# Nanobody variants against a TfoX N-terminal domain-containing protein

Target, a TfoX N-terminal domain-containing protein: MAPAVYNPGHKAVLDDLLLALPGVEPGKMFGYPAYYVKGKLFACVYENGVGIKVPAAMAAKRAGQPGITWFVPLGRRQMKEWIRIDRDTSEEYRNDKEIFSAAIAYVSTLAK

Starting nanobody, numbered sequentially along the chain: QVQLVESGGGSVQAGGSLRLSCAASGYTLSDAAVGWFRQAPGKEREGVAALVDDIGMTYYADSVKGRFTVSLDNAKNTVYLQMNSLKPEDTALYYCAATGRGSDNSGPFAGYDYWGQGTQVTVSA

Predicted structure:
């Protein structure tokens, strides 16, 4: 079984950025670093990027902006609420706080 | 009290198909990683297929790729394993399993907390 491939620098920055926030818990999803609020997945570190769950309207608006594309793990199927953010350096994810805040807020409202 | 109950096992000739079901109660499967495992007599239990439905991610053991498909019906809180082109070496007791809260597993077939009782699949040559 091949191990999950992800950027450890991105994980380090996201750990620092997200785990200080109330209710955010870390985990692993098939070996990929993952972040949960109220038990619901909202972000992960995947390959050289970061996946983030946001409302479908926001995902549609953001896809195509610099460094932001649809999240298509395994290259098979686009999920309407998942975008992928790629940055040249790990520290640049600190500039994406608004998107992470929106993801946490959105996922916190989901029923069960 | 979390319960996972498998069904759909049975006997079939090689080349045939079966669909296994795993109904969950006391736990919402869409919030977790869900897996199918199997154990043949005298062998170690092995992972077969795994799913994190929310993100659309699946994983399959090499021995079943292209023949087996895992899926989740959120409304019924039920995970399925569609098994096509069955071979005698697929004969085993099949279990479904789920991770605990927040999907905390180091790989597709590790870290499973909840287990069903199993359903027998027997494939005749």

All structures and effects on binding described here were predicted by computer, and none was measured.

## D31Y, A50V and Y112E

Together, D31Y, A50V and Y112E were predicted to impair binding severely. In the starting design, the first parent, Asp31 of CDR1 formed a salt bridge with target Lys40. Ala50 of CDR2 lay against target Phe30, which Tyr112 of CDR3 only grazed. The variant could not be placed reliably on the target, and no single change could be blamed.

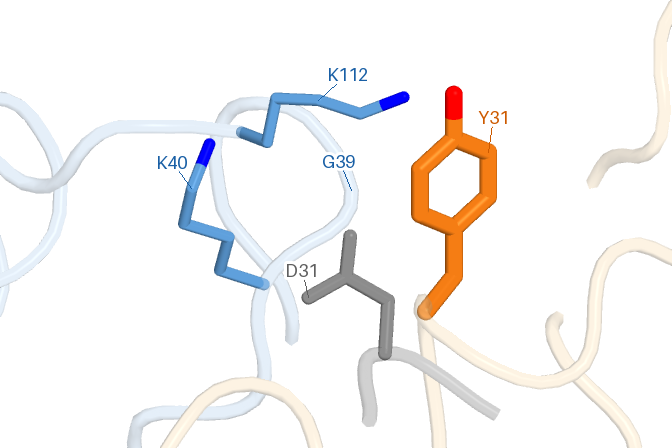
D31Y near target Gly39, Lys40 and Lys112, with the old side chain gray, the new one orange and target residues blue. Only one of the repeated predictions is pictured each time, with dashes for its possible hydrogen bonds; the text follows the consensus of the predictions, so the two can differ.

## M57W

The CDR2 change M57W came out far behind in the prediction. Met57 lay among target Met29, Phe30, Tyr32, Tyr46 and Pro73. Tryptophan kept these partners and added Leu74, while binder Arg101 reached target Gly39. However, binder Ile55 lost target Met29, and binder Asp104 lost its hydrogen bond to the target's Lys28 backbone. The rigid indole probably displaced neighbors that a flexible methionine accommodated.

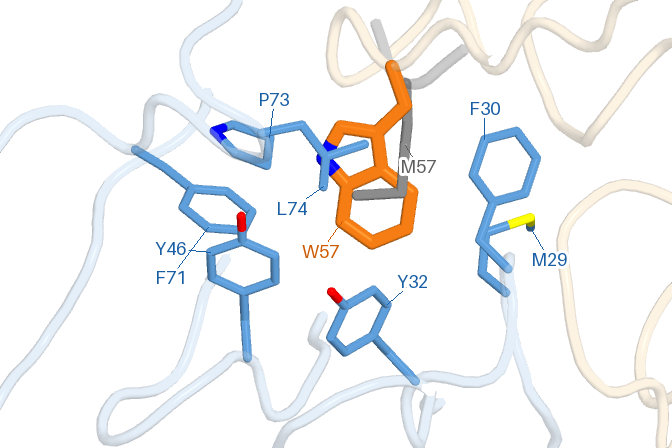
M57W among target Met29, Phe30, Tyr32, Tyr46, Phe71, Pro73 and Leu74.

## Y59W

Y59W, also in CDR2, was predicted to impair binding greatly. Tyr59 rested on target Met1 and Phe30, whereas the tryptophan variant had no dependable binding geometry. The site may have had room for a single aromatic ring but not a fused pair.

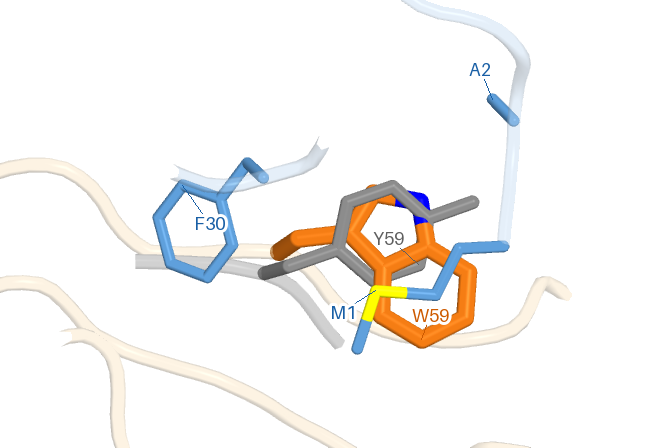
Y59W beside target Met1, Ala2 and Phe30.

## S103D

With S103D in CDR3, the design fell well behind in the prediction. The backbone of Ser103 hydrogen-bonded to target Tyr36, and no credible complex emerged with aspartate. A larger, charged side chain plausibly fitted poorly where the loop ran so close to the target.

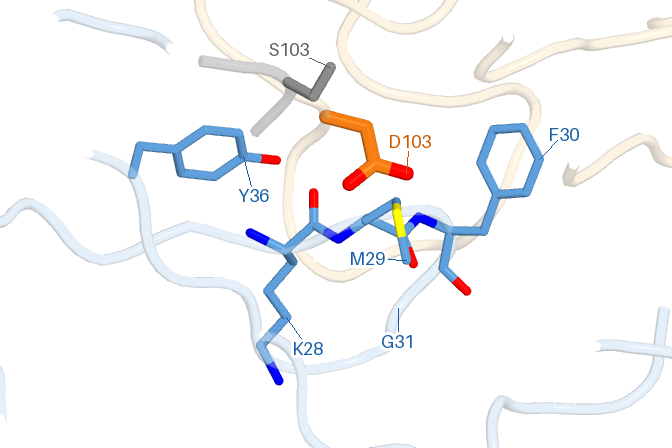
S103D, laid onto the parent's pose, near target Lys28, Met29, Phe30, Gly31 and Tyr36.

## D104N

D104N, one residue further along CDR3, was predicted to improve binding. Like aspartate, asparagine hydrogen-bonded to the backbone of target Lys28, but it also lay against target Tyr36 and bonded to it through its own main chain. Binder Ser103 gained a side-chain bond to Tyr36 and binder Met57 reached target Phe71, although binder Ser106 lost its backbone bond with target Gly31. A neutral amide, able to donate hydrogen bonds, probably suited this strand edge better than a carboxylate. The variant became the parent.

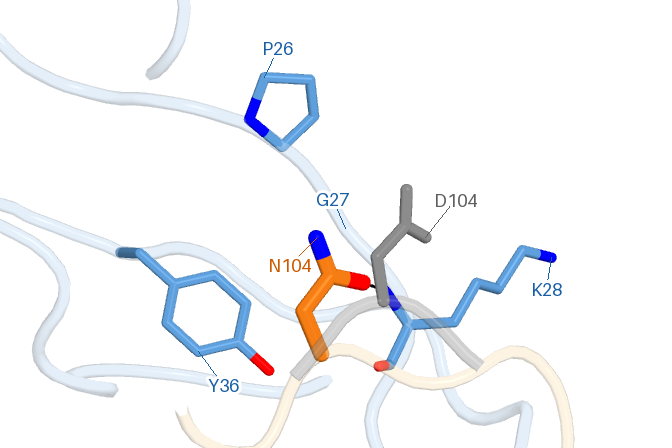
D104N beside target Pro26, Gly27, Lys28 and Tyr36.

## M57L, T58Y and N104L

The combination of M57L, T58Y and N104L came out far behind in the prediction, with no trustworthy placement. In the parent, Met57 filled its largely aromatic patch, and Thr58 only brushed target Phe30 and Leu74. Leucine at 104 could not reproduce the side-chain bond to target Lys28, though either CDR2 change may also have contributed.

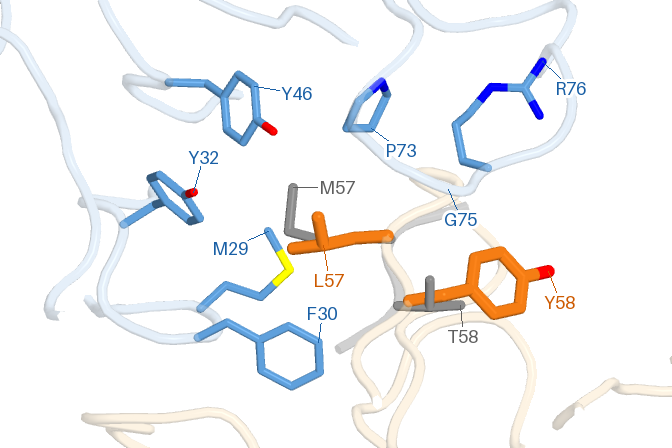
M57L and T58Y near target Met29, Phe30, Tyr32, Tyr46, Pro73 and Arg76.

## M57W with Asn104 present

On the parent carrying Asn104, M57W was again predicted to impair binding heavily. Tryptophan gained target Leu74 but gave up Met29 and Phe71. Binder Ile55 also lost target Met29, Tyr59 lost target Phe30, and Ser103 lost its side-chain bond to target Tyr36. Disturbed neighbors in both backgrounds suggested that the indole was too bulky.

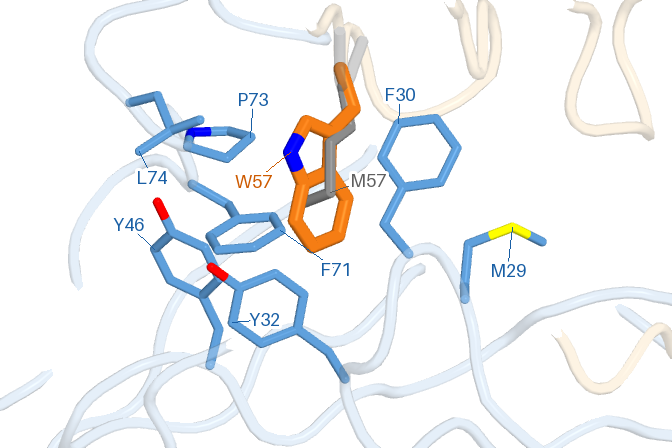
M57W in the Asn104 background, with target Met29, Phe30, Tyr32, Tyr46, Phe71, Pro73 and Leu74.

## V52P, D53N and G102S

A variant with V52P, D53N and G102S trailed the parent by a wide margin in the prediction. In CDR2, Val52 had touched target Met29 and Phe30, and Asp53 had formed a salt bridge with target Arg77. Gly102 of CDR3 had no persistent partner. The new complex was too uncertain to read, leaving the lost charge and altered backbone preferences as possible causes.

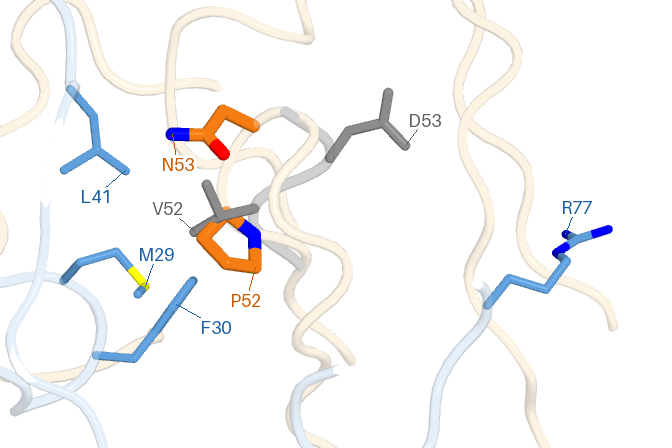
V52P and D53N near target Met29, Phe30, Leu41 and Arg77.

## D54F

For D54F in CDR2, the prediction was a large impairment of binding. Asp54 lay against target Lys53, formed a salt bridge with it, and hydrogen-bonded through its backbone to target Trp82. The variant yielded no convincing complex. Despite hydrophobic residues nearby, a phenyl ring was probably a poor substitute for the lysine's charge partner.

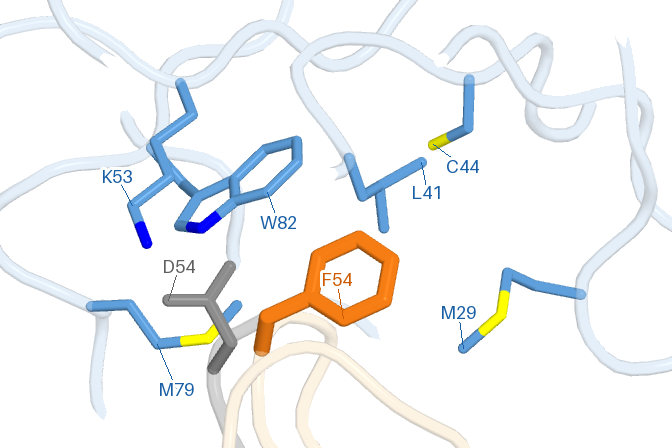
D54F among target Met29, Leu41, Cys44, Lys53, Met79 and Trp82.

## V52N

V52N in CDR2 came out ahead in the prediction. Valine had touched target Met29 and Phe30, and asparagine kept only Phe30. Binder Ala33 and Phe109 picked up target Phe30 and Met1, respectively, while Met57 lost target Phe71 and Asn104 lost its backbone bond to target Tyr36. These exchanges did not clearly explain the gain. The change was carried forward.

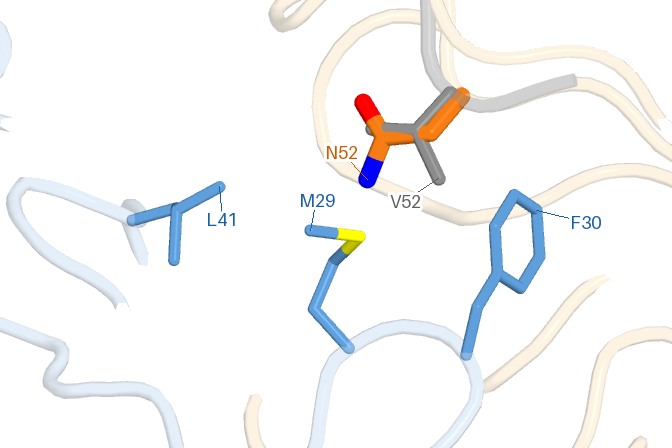
V52N beside target Met29, Phe30 and Leu41.

## D31M, I55M and G100A

Introduced together, D31M, I55M and G100A were predicted to improve binding. Met31 replaced the salt bridge to target Lys40 with packing against Lys40, Lys53 and Leu110, presumably using the lysines' hydrocarbon stems. In CDR2, Met55 kept isoleucine's contacts with target Leu41, Phe71 and Trp82 and traded Met29 for Cys44. Position 100 in CDR3 had no lasting contact before or after.

Binder Asp54 gained a side-chain bond to target Trp82 but came near the like charge of Glu81. Binder Met57 regained target Phe71 and lost Met29, and Asn105 lost a backbone bond with target Phe30. Flexible methionines may have fitted these surfaces better, but no change could be credited alone. All three passed into the new parent.

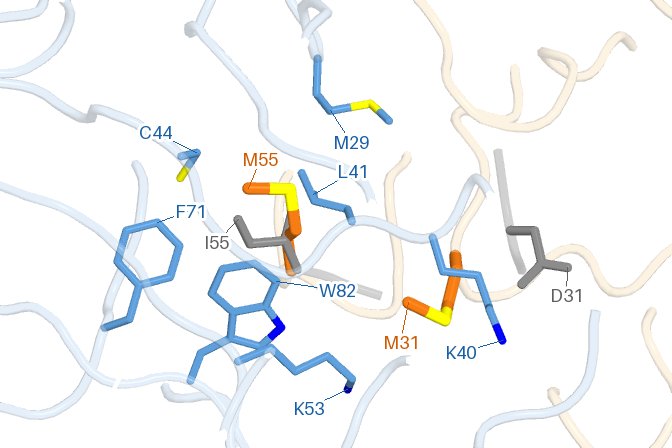
I55M and D31M with target Met29, Lys40, Leu41, Cys44, Lys53, Phe71 and Trp82.

## S103N

S103N was predicted to impair binding. Ser103 now paired with the backbone of target Lys28 and bonded to target Tyr36 through both main chain and hydroxyl. Asparagine scarcely reached either residue, while binder Asn104 lost target Gly27 and Met57 lost target Phe71. Since aspartate had also fared poorly, size seemed to matter here even without charge.

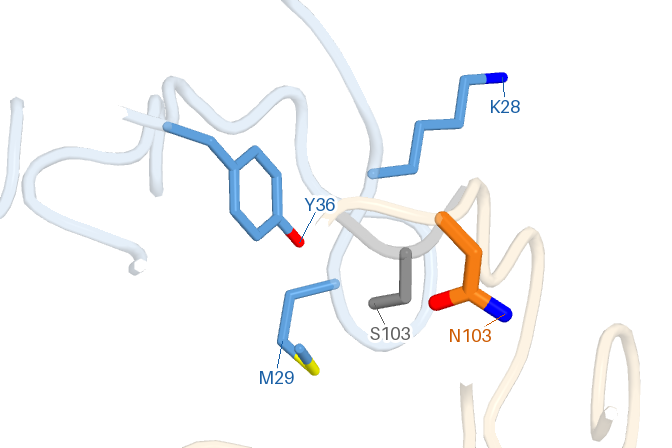
S103N near target Lys28, Met29 and Tyr36.

## D53F

D53F left the design far behind in the prediction. Asp53 held target Arg77 through a salt bridge and a backbone hydrogen bond, whereas phenylalanine found no stable partner. Binder Met31 also lost target Lys40, Lys53 and Leu110. New contacts from binder Asp54 to target Leu41 and from Met57 to target Met29 did not compensate. The arginine pairing probably helped position the surrounding loops.

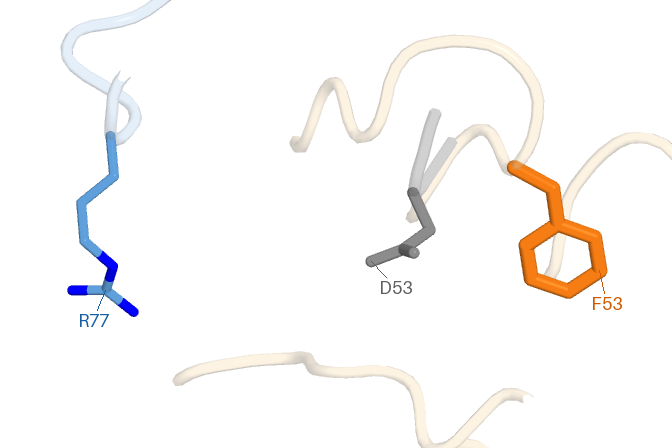
D53F beside target Arg77.

## T28R, Y59T and S103F

Combining T28R, Y59T and S103F was predicted to impair binding sharply. In CDR1, Thr28 had just reached target Lys112, and arginine made no consistent contact. Thr59 kept target Met1 but lost the tyrosine's contacts with Phe30 and Leu74. Phe103 touched target Met29 and retained the backbone bond to Tyr36, but lost serine's other hydrogen bonds. Binder Met57 also lost target Phe71. The losses at 59 and 103 were both plausible causes.

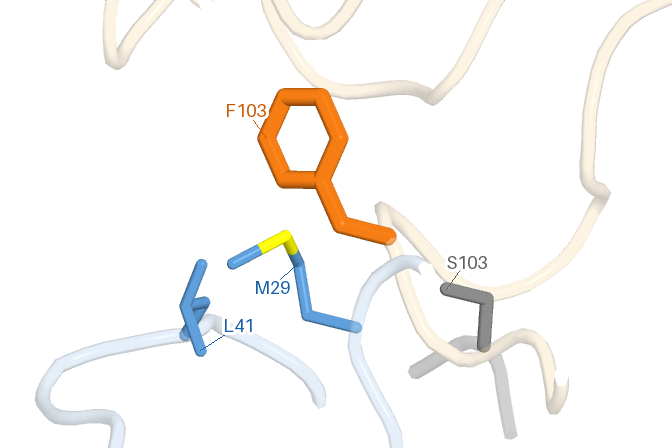
S103F near target Met29 and Leu41, with the parent laid onto the variant's pose.

## L51N, D54L and G56M

The CDR2 changes L51N, D54L and G56M came out a long way behind in the prediction, without a reliable pose. Leu51 had only skimmed target Phe30, as Gly56 had target Pro73, Arg77 and Met79. Leucine at 54 removed the carboxylate that engaged target Lys53 and Trp82. This echoed D54F, though the other changes could also have distorted the loop.

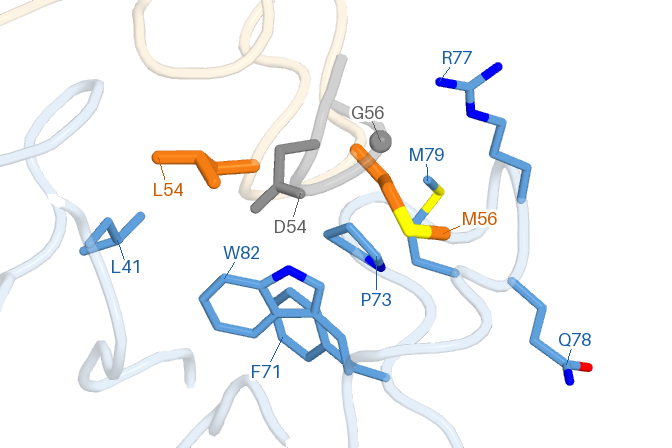
D54L and G56M, laid onto the parent's pose, near target Leu41, Phe71, Pro73, Arg77, Met79 and Trp82.

## Y59F

Y59F left predicted binding essentially unchanged. Phenylalanine kept tyrosine's contacts with target Met1, Phe30 and Leu74, although binder Met55 lost target Cys44 and Pro108 lost target Phe30. The ring appeared to matter more than the hydroxyl. The parent retained Tyr59.

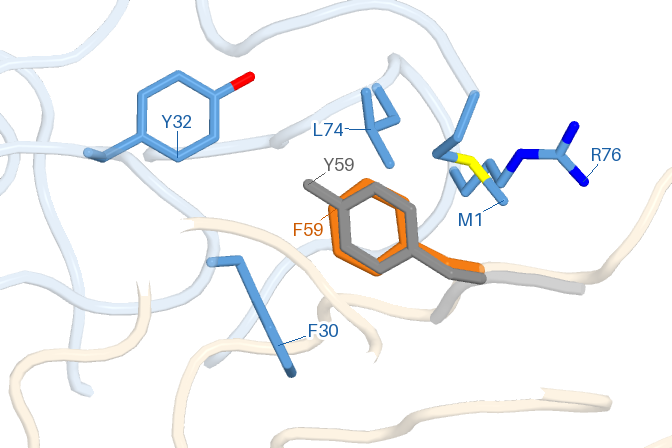
Y59F with target Met1, Phe30, Tyr32, Leu74 and Arg76.

## G107Q

Binding was predicted to be greatly impaired by G107Q in CDR3. Gly107 made only glancing contact with target Phe30 and Gly31, and the variant could not be positioned with confidence. The loop may have needed glycine's backbone freedom, or lacked room for a side chain.

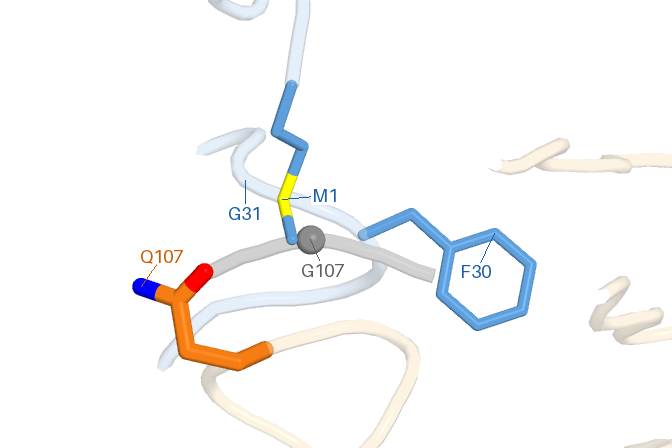
G107Q near target Met1, Phe30 and Gly31.

## D53N, M57A and N105Y

With D53N, M57A and N105Y, the design came out far behind in the prediction and had no well-defined pose. The changes removed the charge facing target Arg77, truncated the methionine in the aromatic patch, and replaced Asn105 of CDR3. That asparagine had lain on target Phe30 and hydrogen-bonded to the backbones of Lys28, Phe30 and Gly31. Any of these changes could have been costly.

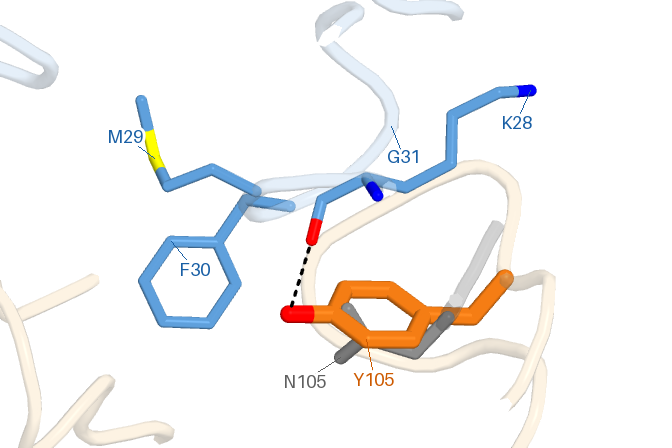
N105Y beside target Lys28, Met29, Phe30 and Gly31.

## The final design

The best design carried D31M, V52N, I55M, G100A and D104N. It came out far ahead of the starting nanobody in the prediction, with a confidently modelled interface.

Final sequence: QVQLVESGGGSVQAGGSLRLSCAASGYTLSMAAVGWFRQAPGKEREGVAALNDDMGMTYYADSVKGRFTVSLDNAKNTVYLQMNSLKPEDTALYYCAATARGSNNSGPFAGYDYWGQGTQVTVSA

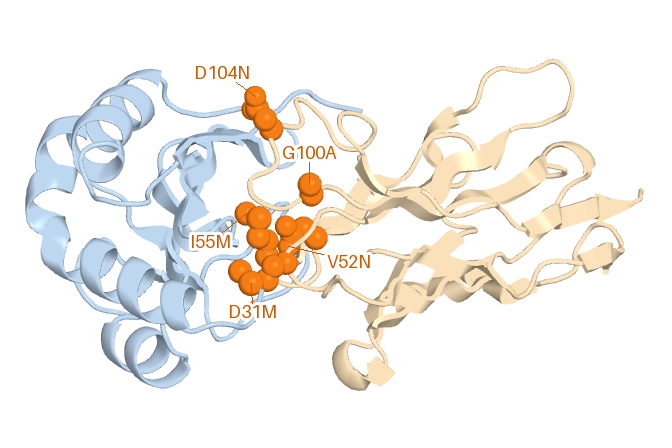
The final complex, with the target pale blue, the binder pale orange and side chains that differ from the start shown as orange spheres.

## What this target wants from a binder

The predictions favored a hydrophobic cradle around target Phe30, formed chiefly by binder Ala33, Ala50, Met57, Tyr59 and Pro108, with Asn52 and Asn105 alongside. Position 57 suited flexible methionine, and position 59 a single aromatic ring, with or without a hydroxyl. Met55 lay against target Leu41, Cys44, Phe71 and Trp82, and Met31 against Lys40, Lys53 and Leu110, though their benefit was only seen jointly with Ala100.

Beside this packing, the predictions favored acidic residues at binder positions 53 and 54, facing target Arg77 and Lys53. Along the target stretch from Gly27 to Gly31 and at Tyr36, they favored compact, neutral hydrogen-bonding residues in CDR3, namely Ser103, Asn104 and Asn105, with glycine retained at 107.

The changes to avoid, by these predictions, were tryptophan at 57 or 59, hydrophobic replacements for Asp53 or Asp54, and larger side chains at 103 or 107. Added bulk repeatedly fared poorly, even when it reached a new target residue.